The binder in this post covers a broad surface of an aldose epimerase family protein from Blautia: an exposed strand edge, a hydrophobic patch beside it, and loops that mix polar and oily side chains. The binder is a 79-residue miniprotein with two helices and two short strands. Every structure and effect described here is computed, and none has been measured in the lab.

Target sequence: MDSFRDFRRQECSYFFKDQPDGENGFPGEFNVSVTYEMTEENELRIVYGGVCDQTTIANMTNHSYFNLAGEGSGSAMDQYLTIHAEQYTPVGEGSIPLGENAAVEGTPMDFRKAHKIGDEIEADFEQLRITGGYDHNYVTDGYNKASIREIAEAWSEKTGIQMNVLTDCPCVQFYAANFVDQEHGKNGHVYNKREAFCLETQVEPNAVNVENFHSPILEAGERYYSETIYRFSVKK

Starting binder: MKKRKTLTPKYKNKPLFNPKNDVEAARKFLKKRGYSEEEFEKWLKLSKKLQKELDKELMEFVEENGLSPVFLGTDDDLQ

Each mutant is built on the working design, the best so far, and compared with it. Swaps are always in the binder.

What happens with N to D at position 18?

Prediction: The effect is positive. This loop residue keeps its hydrogen bond to target H63 and stops leaning on target T61, while binder F17 settles against target I57 and V208. The new carboxylate sits near the like charge of target E200, so the gain may come from the neighboring packing. D18 joins the working design.

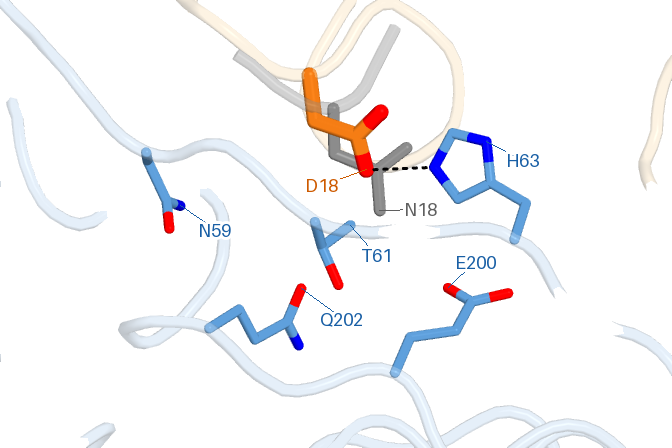
N to D at position 18 near target T61, H63 and E200, with the old side chain gray, the new one orange and target residues blue. Each close-up shows one of several predicted models, with close polar atoms joined by dashes; some don't hold up in repeat predictions, and the text doesn't count them.

How about T to F at position 8, F to L at 17 and G to E at 34?

Prediction: The effect is negative, and the swaps are dropped. The binder shifts, and its L17 reaches target I57 but loses V208, perhaps because leucine cannot span what the ring did. Positions 8 and 34 make little contact before or after.

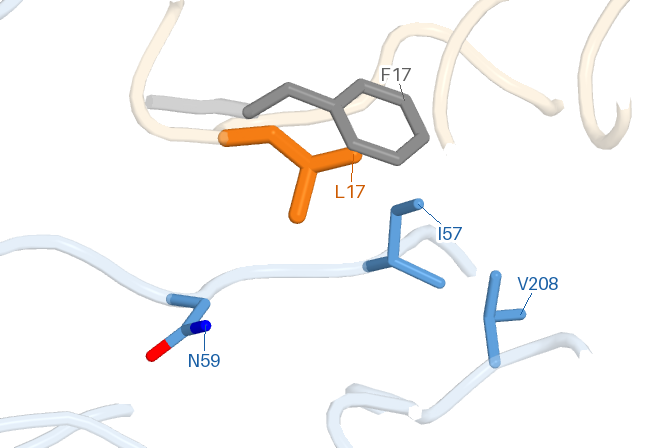
F to L at position 17, with target I57, N59 and V208.

What comes of M to L at position 1, N to H at 21 and L to F at 58?

Prediction: Together they have a negative effect. Position 1 loses a backbone hydrogen bond to target E40, and position 21 trades its bond to target E200 for contact with Q173 and P205. In the second helix, binder F58 keeps leucine's partners and adds target N62, but the pose moves. No single swap can be blamed.

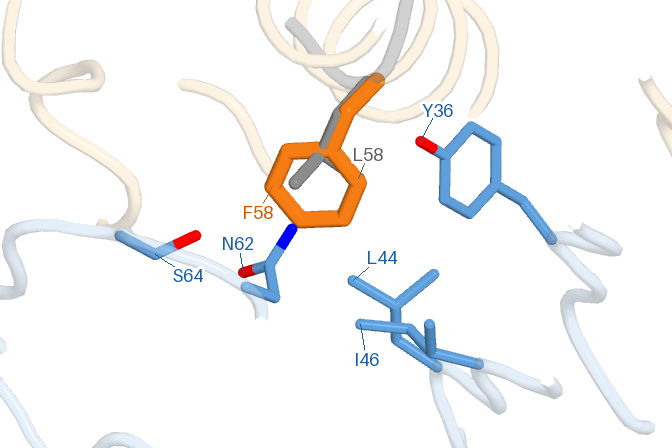
L to F at position 58 among target Y36, L44, I46 and N62.

And F to N at position 17 with L to G at 58?

Prediction: The effect is strongly negative. The mutant cannot be placed reliably on the target, so its contacts are unknown. Binder F17 had covered target I57 and V208, and binder L58 had met target Y36, L44 and I46. Removing both hydrophobic side chains is a likely cause, and glycine may also loosen the helix.

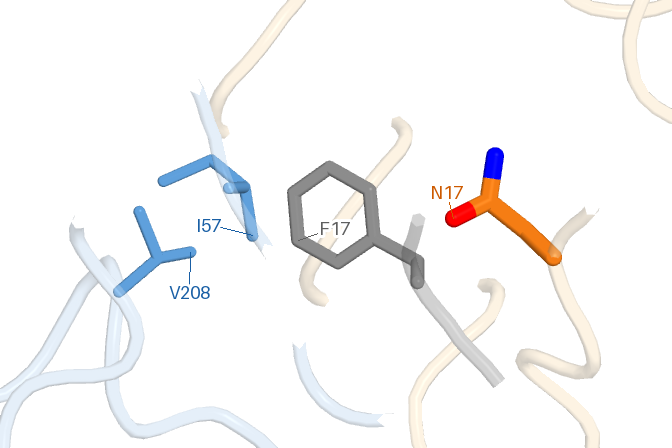
F to N at position 17, laid onto the earlier pose beside target I57 and V208.

What do P to L at position 9, K to L at 42 and S to D at 68 do?

Prediction: Their effect is positive. Unlike proline, leucine has a backbone NH to offer, and binder L9 now forms a backbone hydrogen bond with target V32. Binder Y11 also pairs with target F30 and touches C12, suggesting a longer stretch of strand pairing. Binder L42 finds target F15, while position 68 still only grazes target E71. The credit cannot be divided, and all three swaps carry forward.

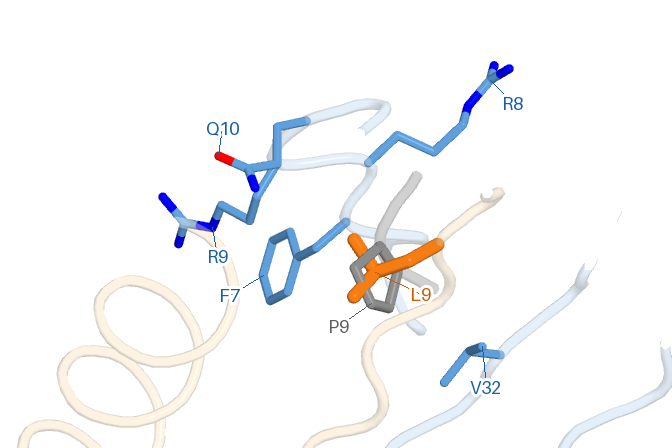
P to L at position 9, with target V32 and F7 through Q10.

What about F to M at position 29 alone?

Prediction: This swap has a negative effect. From the first helix, phenylalanine bridges target I57 and V208, whereas methionine holds only I57. A broad, rigid ring seems to cover this patch better than a flexible chain.

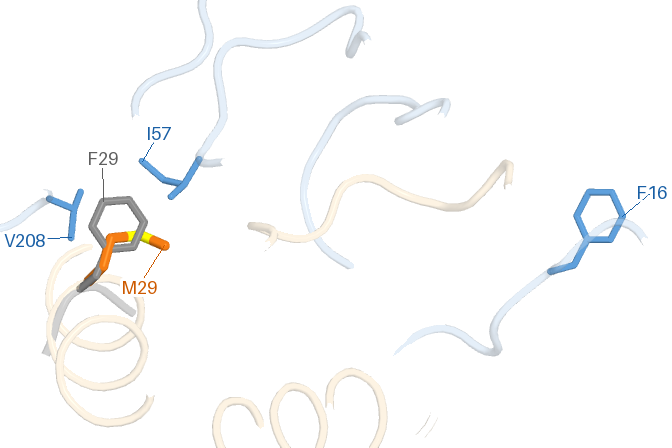
F to M at position 29 near target F16, I57 and V208.

How do Y to R at position 11, P to K at 15 and N to D at 21 fare?

Prediction: The combined effect is negative. Position 11 loses its packing against target C12 and V32, position 15 leaves target I57, and position 21 bonds to the backbone of target N206 in place of E200. The binder's first strand also slides by two residues along the target's. Trading nonpolar contacts for charged side chains may be part of the cost.

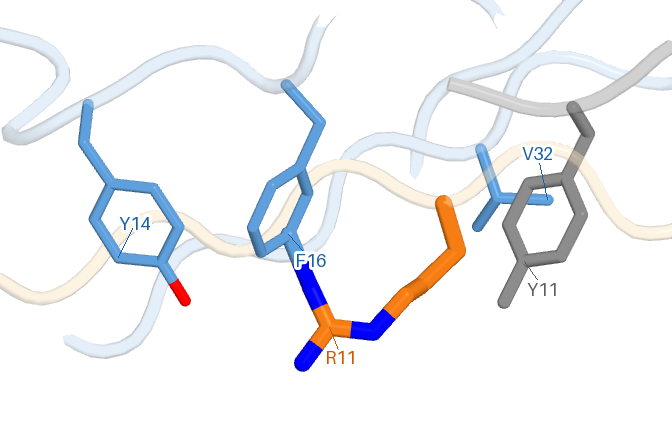
Y to R at position 11 near target Y14, F16 and V32, with the old binder laid onto the new pose.

What follows from D to E at position 22 and E to R at 24?

Prediction: A negative effect follows. Position 22 still touches target P205 and bonds to the N206 backbone, and position 24 still rests on target I96. Farther away, binder N13 lets go of target P27 and G28, but the swapped residues' own contacts do not explain the result.

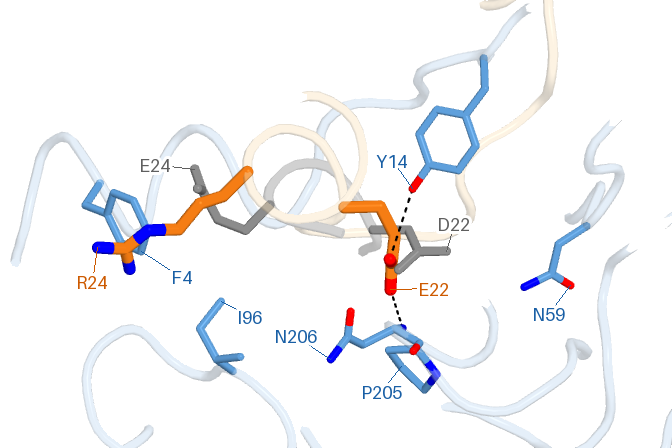
D to E at position 22 and E to R at 24, with target I96, P205 and N206.

What about L to F at position 7, K to M at 32 and G to L at 34?

Prediction: The effect is negative. Binder position 7 loses contact with target F7, and its backbone partner changes from target V34 to Y36 as the pose shifts. Binder M32 and L34 find no lasting partner, so they probably add oily surface for no return.

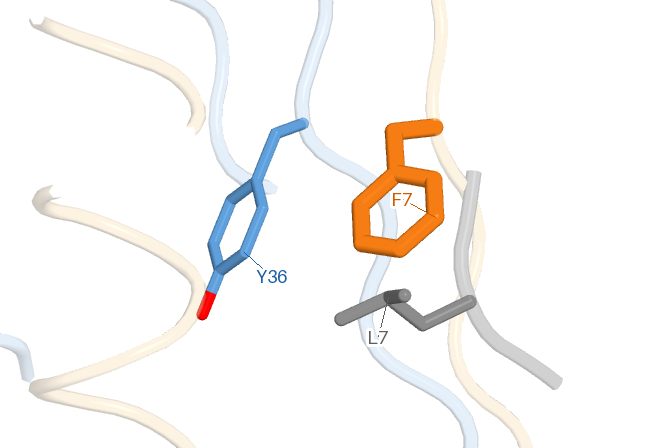
L to F at position 7 beside target Y36, with the old binder laid onto the new pose.

Where do L to E at position 9 and E to D at 39 lead?

Prediction: They have a large negative effect. Position 9 loses its backbone pairing with target V32, and position 39 exchanges a hydrogen bond to target N24 for contact with F26. The binder's first strand relocates toward target P90, E100 and E126. A charge at position 9 may disfavor the original pairing, though neither swap is tested alone.

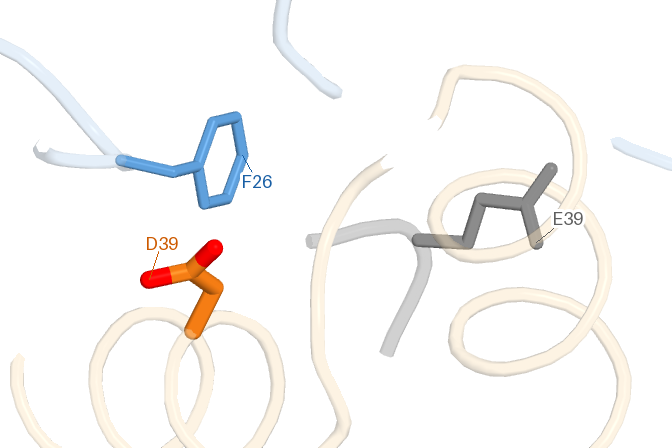
E to D at position 39 beside target F26, with the old binder laid onto the new pose.

What does D to W at position 22 do by itself?

Prediction: Its effect is strongly negative. Tryptophan spreads over target V203, E204 and P205 but gives up the hydrogen bond to the N206 backbone. The binder shifts, and its R4 and T6 lose hold of target T35. This loop site appears to suit a small polar side chain better than a bulky ring.

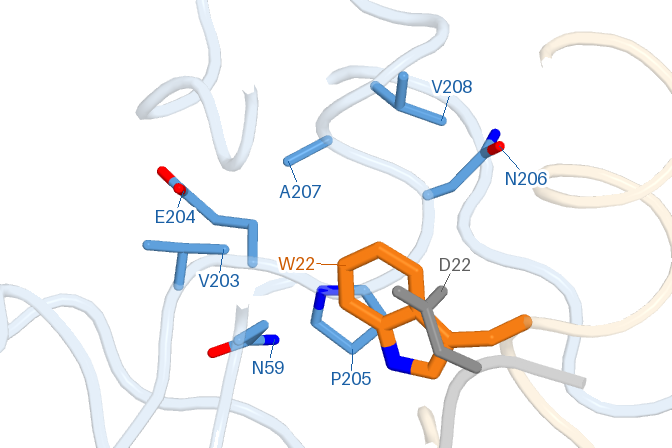
D to W at position 22 against target V203 through V208.

How about Y to R at position 11 with R to E at 33?

Prediction: The pair's effect is negative. In a shifted pose, binder E33 picks up target T55. Binder R11 keeps the backbone bond to target F30 but lacks tyrosine's contacts with C12 and V32, which again hints that the ring matters.

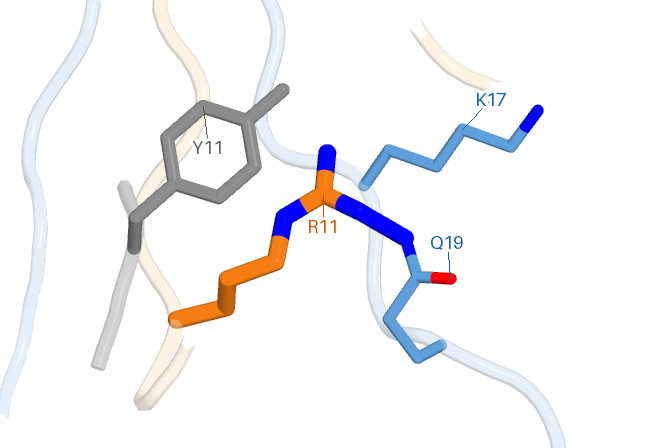
Y to R at position 11 near target K17 and Q19, with the old binder laid onto the new pose.

What happens with L to I at position 54, L to Y at 58 and L to E at 67?

Prediction: The effect is large and negative. The pose shifts, binder I54 only brushes target Y36, and binder Y58 gains a hydrogen bond to target S64 but loses I46. Binder E67 abandons target L44 and F232. A carboxylate is a poor match for those oily residues, although any of the swaps could contribute.

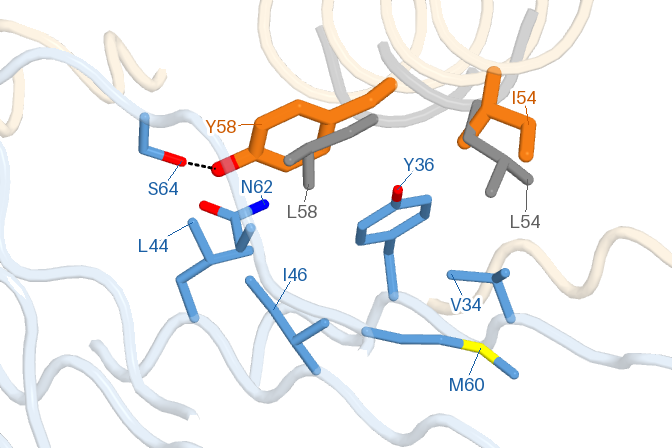
L to Y at position 58 and L to I at 54, with target V34, Y36, L44, I46 and S64.

And Y to S at position 11 alone?

Prediction: The effect is strongly negative. Serine preserves the backbone bond to target F30 but loses C12 and V32, and nearby binder K10 and N13 lose contacts too. Taken with the arginine mutants, this suggests that the ring helps seat the whole segment.

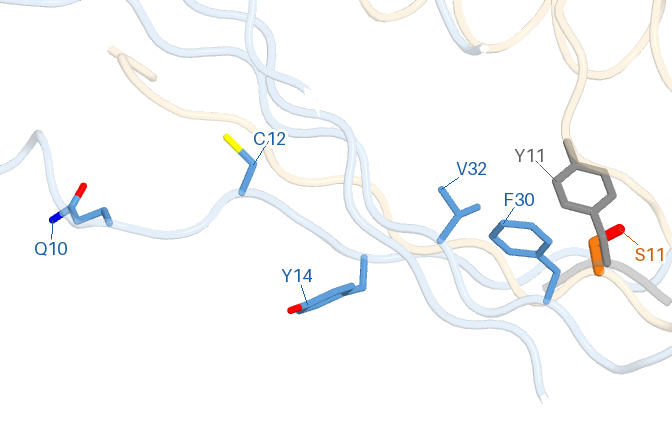
Y to S at position 11, with target C12, F30 and V32.

What do F to W at position 61 and V to I at 70 bring?

Prediction: The effect is positive, and both swaps are kept. Binder W61 lays a larger ring against the same target residues, Y36, E37, M38 and L44. Binder I70 retains its backbone bond to target N67 and its contacts with L68 and F232, and adds I161. Fuller hydrophobic packing is a plausible reason. The first strand also slides by two residues, but that happens in unfavorable mutants as well.

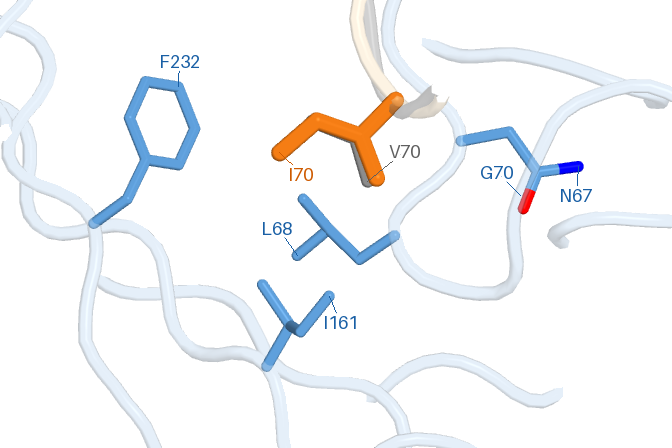
V to I at position 70 among target N67, L68, I161 and F232.

This mutant is the best design overall, predicted to be far better than the start, with a confidently modelled interface. It carries P to L at position 9, N to D at 18, K to L at 42, F to W at 61, S to D at 68 and V to I at 70.

Final binder: MKKRKTLTLKYKNKPLFDPKNDVEAARKFLKKRGYSEEEFELWLKLSKKLQKELDKELMEWVEENGLDPIFLGTDDDLQ

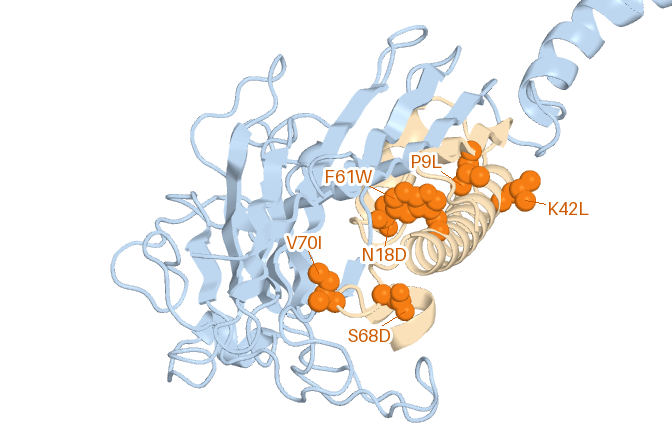
The final complex, with the target pale blue, the binder pale orange and side chains that differ from the start as orange spheres.

So what does this target want? The predictions favor a binder strand that pairs with the target edge from F30 to M38, with leucine at binder position 9 and tyrosine at 11, although that tyrosine's ring contacts do not persist in the final pose. Near target I57 and V208, they favor phenylalanine at binder positions 17 and 29. Beside target H63 and N206, they favor short, polar aspartates at 18 and 22.

Across the hydrophobic patch of target Y36, M38, L44 and F232, the favored set is leucine at binder positions 54, 58 and 67, tryptophan at 61 and isoleucine at 70, all judged in combinations. The predictions argue against stripping the aromatic rings, adding bulk at 22, and combinations that replace leucine at 58 or put a charge at 9 or 67.